The surface covered by the binder lay mostly near the N-terminus of the target, a bacterial DUF4388 domain-containing protein. It took in a strand, a loop and a helix, together with a strand from much later in the chain.

Target sequence: MDLEGKLNVFEPTTVFQMLNLAQITGRLTLDARFNSARIYFILGNITYAELSNRPLKLGEYLVREGLINSDQLDKALRKKAKGKKIGTILVQSGAISENELRCAIENQIKEVVYEVVRWREGWFTFEEGKKPDAQDILIDIPIDHLMLEGMKRMDELGEKS

The starting design was a 92-residue helical minibinder: MDEEFEIRSKIKKLKKIVKILGRRFGLEDNPLINFIADQLKRISKSDDTEEMAETFESNAKFLAFFVKAAQKQNGDEKFQEIIDKIEALLEN

In silico complex, binder last:
Amino acid sequence: MDLEGKLNVFEPTTVFQMLNLAQITGRLTLDARFNSARIYFILGNITYAELSNRPLKLGEYLVREGLINSDQLDKALRKKAKGKKIGTILVQSGAISENELRCAIENQIKEVVYEVVRWREGWFTFEEGKKPDAQDILIDIPIDHLMLEGMKRMDELGEKS
Amino acid sequence: MDEEFEIRSKIKKLKKIVKILGRRFGLEDNPLINFIADQLKRISKSDDTEEMAETFESNAKFLAFFVKAAQKQNGDEKFQEIIDKIEALLEN
Repeated sequence: MDLEGKLNVFEPTTVFQMLNLAQITGRLTLDARFNSARIYFILGNITYAELSNRPLKLGEYLVREGLINSDQLDKALRKKAKGKKIGTILVQSGAISENELRCAIENQIKEVVYEVVRWREGWFTFEEGKKPDAQDILIDIPIDHLMLEGMKRMDELGEKS
Repeated sequence: MDEEFEIRSKIKKLKKIVKILGRRFGLEDNPLINFIADQLKRISKSDDTEEMAETFESNAKFLAFFVKAAQKQNGDEKFQEIIDKIEALLEN
């Protein structure tokens, strides 16, 4: 089941609410003029998100936040094969805890969502059943809280007012 | 055939479907149903046929998507009839 529309008719937060209330699983793609985003839902909850013009990979994010160093990332990347994901390798090696991995993935998702909620032009599509390439752990971020925090950040930056 | 007359007729029909969903299926308090109702009310007063067509198409597709999701949880034949009516409006 596919869905498409325009962001000037349905703002991104409205689309997120609809997908959440419908408890649908799939991939939402949003295309603004100079950027696009892919946001993955499982039963209405966001499990992964990425921006096309700033694809911050999980490993690079973990180094940026000081949770691992470059040597730890390099070791994990050399072991990355046969369907294993970088986060799983890092947890199994003891470089980070499972909770640290969960928080990092959640923060990465939040950064994408906070950017996307600002978009007012462009279009979106939704493809039911599409999953991210791989998932280290299942993320369960409450949509209402996420959108409310995103709107609060817009108000603090003065972009909406 | 007047394109403005056709799209206004489609908008009016979709507004009736939204009312049926509210009354018969207990969705009058649903925020997305109310959002769609407000959008259709707004464009009913528009003079811009392209805006009317875009808003109609987006809202009809959203409504069909939402009703299909509700049908999966319920299996109600009445949802299928509503889905068919919405899709007929999208086909012309």

All structures were computed, and every gain, loss or preservation of binding was a prediction rather than a measurement.

The first mutant combined F65L and K68L in binder helix 3. Neither original residue had assignable contacts, because the starting design could not be placed reliably on the target. The pair was predicted to destabilize the complex. Placement remained uncertain, so the contacts offered no explanation, and the starting design stayed as the current lead.

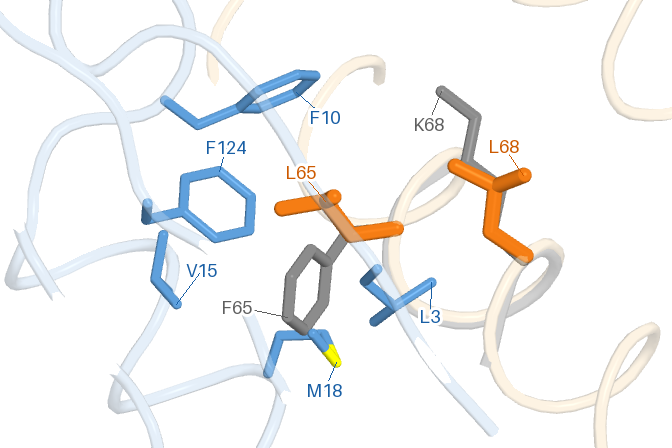
F65L and K68L near target L3, F10, V15, M18 and F124, with the old binder overlaid on the new pose (old side chains gray, new ones orange, target residues blue). The close-ups each come from a single predicted structure, whose polar contacts are dashed; a bond that most other predictions lack is treated as absent in the text.

Next came F35I in helix 2 and S58N in helix 3, again at positions without known partners. This mutant was predicted to bind far better, settled into a defined position and became the current lead. N58 lay against target G5, V9 and F10 and hydrogen-bonded to the K6 backbone, while I35 only grazed F10, T14, Q17 and M18. The amide plausibly fixed the helix beside the target's strand and loop, although neither replacement was tested alone.

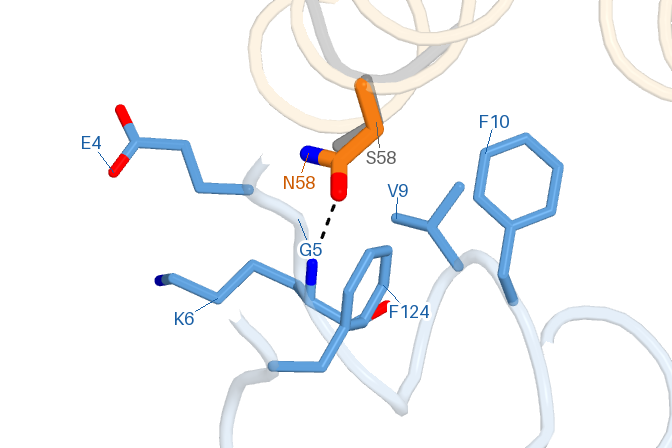
S58N with target E4, G5, K6, V9, F10 and F124.

N58M and F62N changed both that amide and a helix 3 ring resting on target L3, F10 and M18. When they were introduced, predicted binding declined steeply, and no reliable binding mode remained. Methionine could not supply the same hydrogen bond, and asparagine was small and polar for a hydrophobic patch, so either might have been responsible.

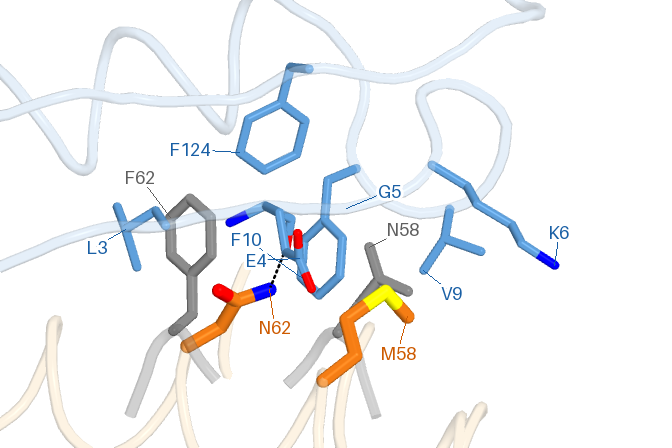
N58M and F62N with target L3, E4, G5, K6, V9, F10 and F124.

The following mutant paired E54R with F62H, at the same ring. Binder E54, in helix 3, had formed a salt bridge with target K6, hydrogen-bonded to N8 and leaned on V9. Computed binding worsened greatly, leaving the binder's position uncertain. Arginine would have faced a like charge at K6, and histidine probably offered too polar a ring for L3, F10 and M18.

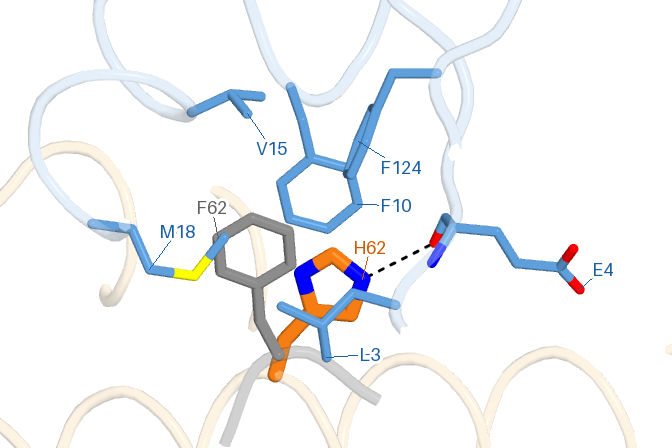
F62H with target L3, E4, F10, V15, M18 and F124.

T55N altered a helix 3 residue that only brushed target V9. It left the modelled stability of the complex about the same and was not kept. Asparagine brushed V9 just as lightly, suggesting a peripheral position. Elsewhere, binder F65 picked up target L19 while binder I36 lost M18.

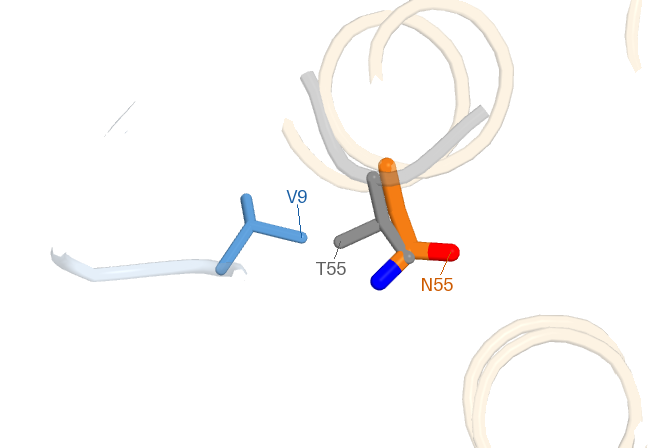
T55N with target V9.

L32Y and I36K both fell in helix 2, where L32 had lain against target M18 and L21, and I36 against M18. The mutant was expected to bind far worse and could not be positioned with confidence. A bulky phenol may have crowded the target helix, or a charge may have been unwelcome beside methionine.

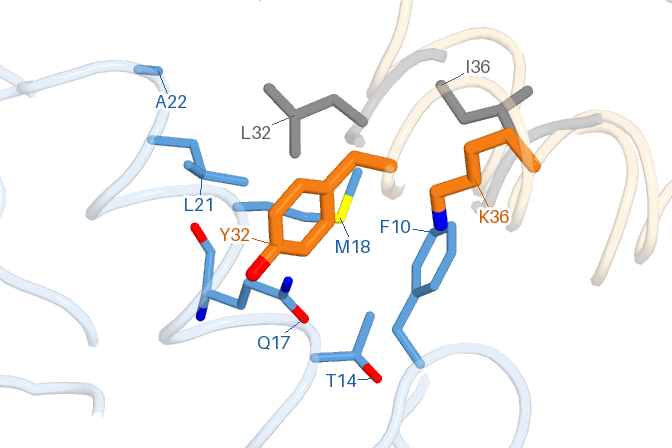
L32Y and I36K overlaid on the current lead's pose, with target F10, T14, Q17, M18, L21 and A22.

Q39L and N58D replaced amides that hydrogen-bonded to the target backbone, Q39 in helix 2 at V9 and N58 at K6. Both had also contacted F10. With these replacements, predicted binding fell sharply and the defined arrangement disappeared. Leucine has no polar group, and aspartate keeps asparagine's shape but cannot donate a hydrogen bond, so the loss of one or both backbone links was a likely cause.

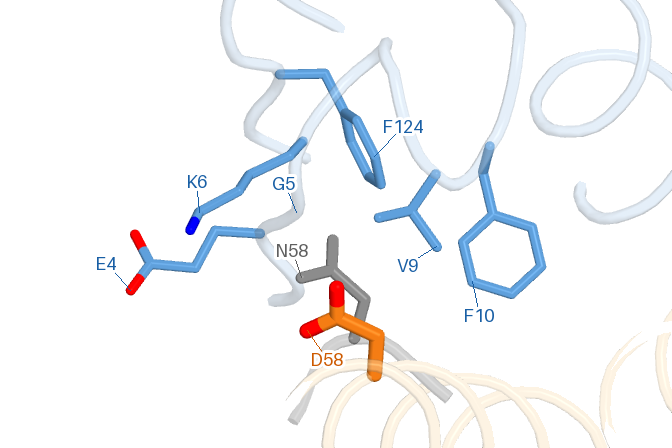
N58D with target E4, G5, K6, V9, F10 and F124.

P31H and K61Y came next. Binder P31, in helix 2, had rested on target L21, while K61, in helix 3, lay along E4 and formed a salt bridge with it. Modelled binding was much weaker, with no dependable placement. Tyrosine could not preserve the ion pair, though histidine may also have fitted poorly where the compact proline had been.

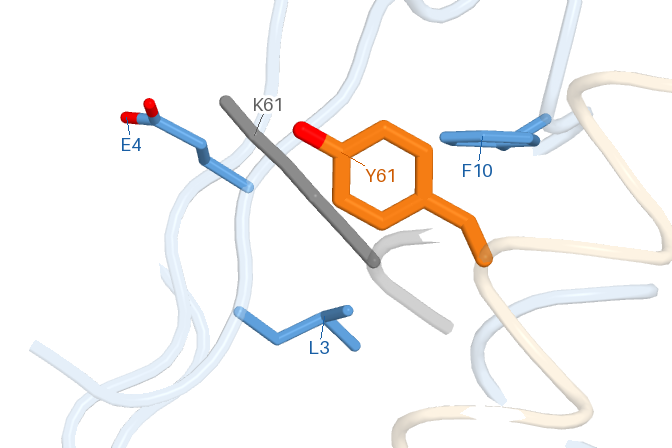
K61Y with target L3, E4 and F10.

K61Q changed the partner of target E4 on its own. It was predicted to destabilize the complex. The binder stayed in place, but glutamine made only glancing contact with L3 and E4. Since a long, polar but neutral side chain did not suffice, the positive charge probably mattered.

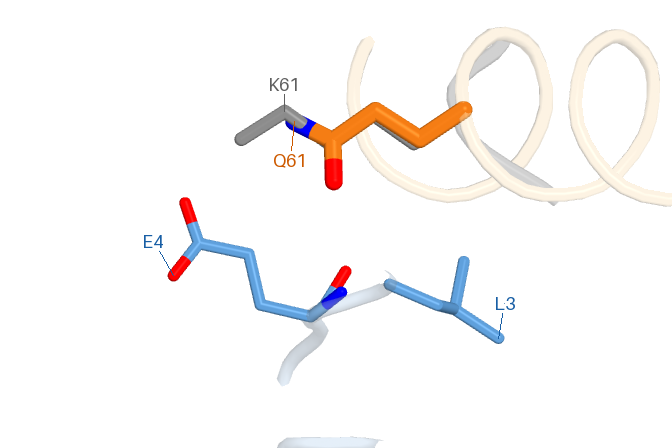
K61Q with target L3 and E4.

P31I and K61L put aliphatic side chains in place of the proline against target L21 and the lysine paired with E4. This mutant was computed to bind far worse and lacked a well-defined position. Like the other replacements at 61, leucine removed the charge. The decline exceeded that for K61Q, which could have reflected either a hydrophobic group beside E4 or the loss of proline.

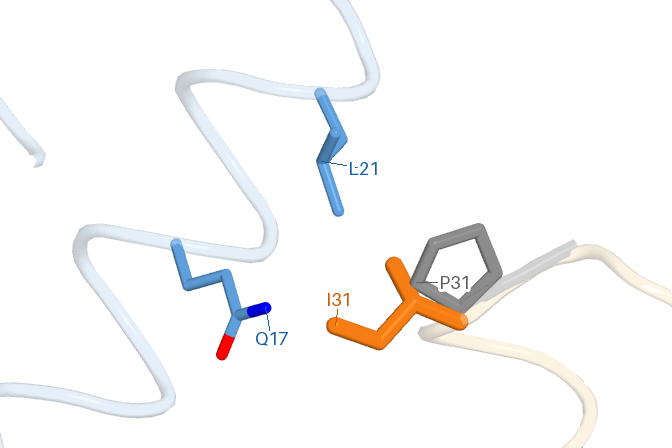
P31I overlaid on the current lead's pose, with target Q17 and L21.

L32I moved the branch point of the side chain lying against target M18 and L21. Predicted binding improved greatly, and this mutant became the current lead. Isoleucine kept both partners, and the differences appeared around it: binder I35 gained target F10, F62 gained T14 and F65 gained M18, while I36 lost M18. The new shape perhaps let both helices seat better, although the contacts at 32 itself did not explain so large an effect.

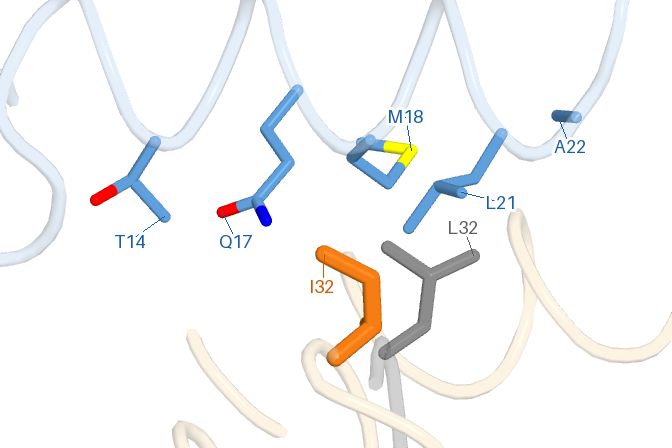
L32I with target T14, Q17, M18, L21 and A22.

F66Y and A70L changed helix 3 residues that had no persistent contact with the target. Computed binding improved, and both were carried into the current lead. Y66 now lay against target M18 and A22, while L70 still made no lasting contact. Binder I36 gained target F10, Q39 closed on V9 and A69 reached I24, whereas I35 lost F10 and F65 lost L19. Tyrosine's added coverage of the target helix was the more obvious explanation, but an indirect contribution from leucine could not be excluded.

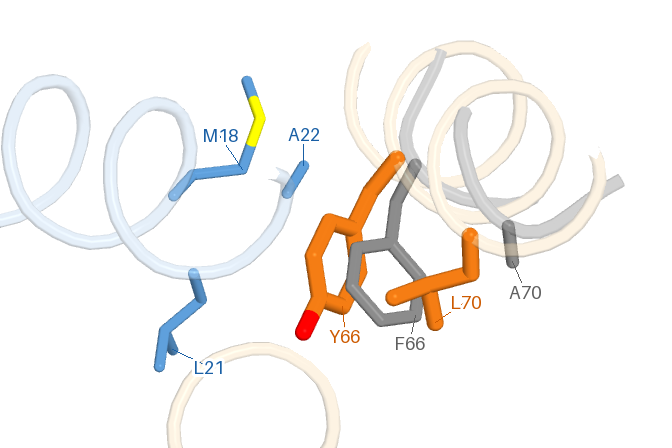
F66Y and A70L with target M18, L21 and A22.

I35T shortened a helix 2 side chain that by then rested on target T14. It left predicted stability essentially unchanged and was not adopted. Threonine only skimmed F10 and T14, so close hydrophobic contact here seemed dispensable, at least with another β-branched residue.

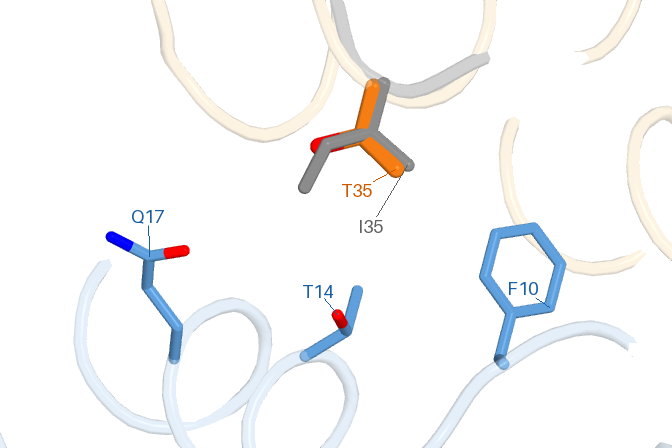
I35T with target F10, T14 and Q17.

E54F and Y66W replaced the glutamate engaging target K6, N8 and V9 and the tyrosine over M18 and A22. The mutant was predicted to bind far worse. F54 made no sustained contact, and W66 kept M18 but lost A22. Binder I35 also regained target F10, while P31 lost Q17. Losing the salt bridge and hydrogen bond at 54 was a likely cost, consistent with the mutant carrying E54R, though tryptophan may have contributed.

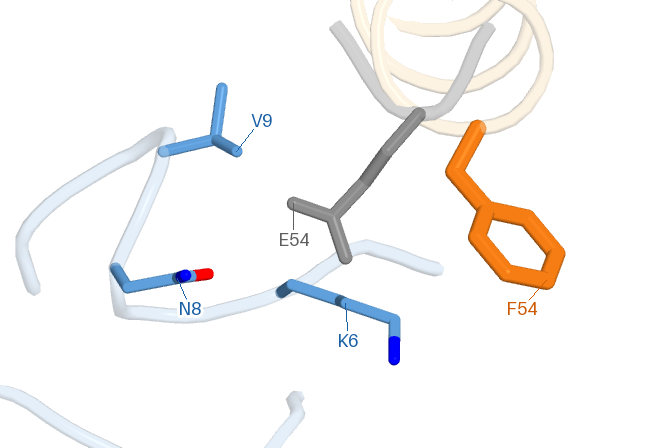
E54F with target K6, N8 and V9.

K68L was then tried alone, in a background where the lysine lay against target M1. Modelled binding held steady, and the current lead was retained. Leucine met M1 as well, suggesting that the contact relied on the hydrocarbon part of the side chain and had little use for the charge.

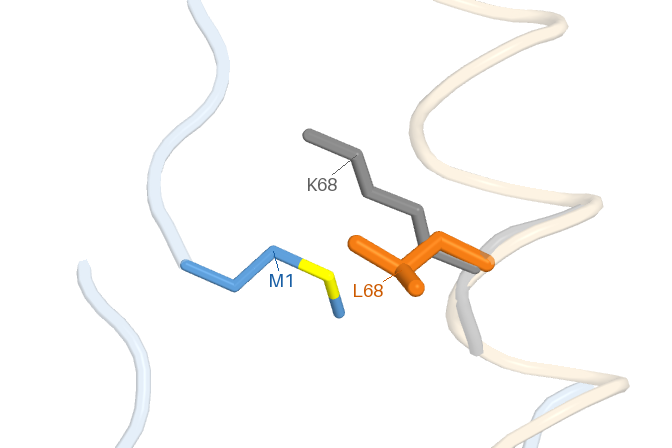
K68L with target M1.

K72A and Q73R lay toward the end of helix 3, where K72 formed a salt bridge with target E128 and Q73 lightly touched L21, A22 and Q23. Predicted binding was about the same, and the pair was not taken forward. A72 had no lasting partner, while R73 settled against Q23. Either the outlying salt bridge was worth little, or the new contact offset its loss.

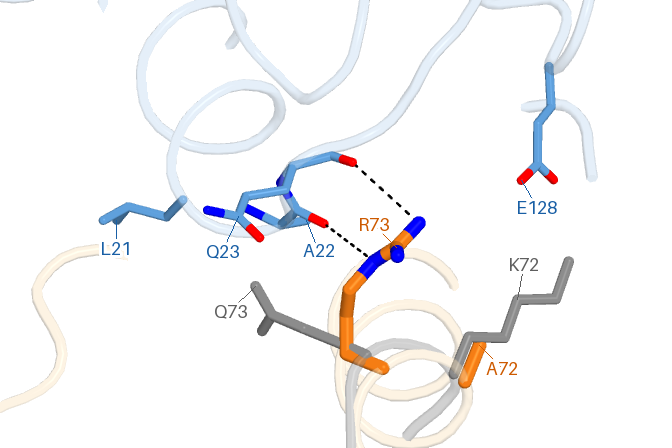
K72A and Q73R with target L21, A22, Q23 and E128.

The best design overall therefore carried L32I, F35I, S58N, F66Y and A70L. It had a confidently modelled interface and was predicted to bind far better than the start.

Final sequence: MDEEFEIRSKIKKLKKIVKILGRRFGLEDNPIINIIADQLKRISKSDDTEEMAETFENNAKFLAFYVKALQKQNGDEKFQEIIDKIEALLEN

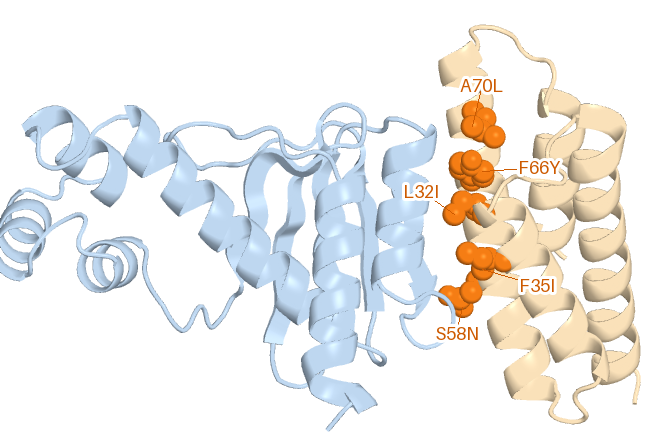
The final complex, with the target pale blue, the binder pale orange and side chains that differ from the start as orange spheres.

For this target, the predictions favored a hydrophobic core bordered by specific polar contacts. From binder helix 3, F62 covered target L3, F10, T14, V15, M18 and F124, and F65 spanned M1, D2, L3, M18, I24 and F126, with Y66 extending the aromatic face to A22. From helix 2, compact nonpolar residues at 31, 32 and 36 met target Q17, M18, L21 and F10. The clearest single preference was isoleucine over leucine at 32.

Along the target's first strand and loop, the models favored amides at binder 39 and 58 for the backbone of V9 and K6, an acid at 54 facing K6, and a positive charge at 61 facing E4. Positions 35, 55, 68, 72 and 73 tolerated the changes tried once the binder had a defined position.

The predictions argued against neutralizing 61. Less directly, since these replacements came in pairs, they also disfavored polar residues at 62, a charge at 36, bulky rings at 31 or 32, tryptophan at 66, and loss of the acid at 54 or the amides at 39 and 58.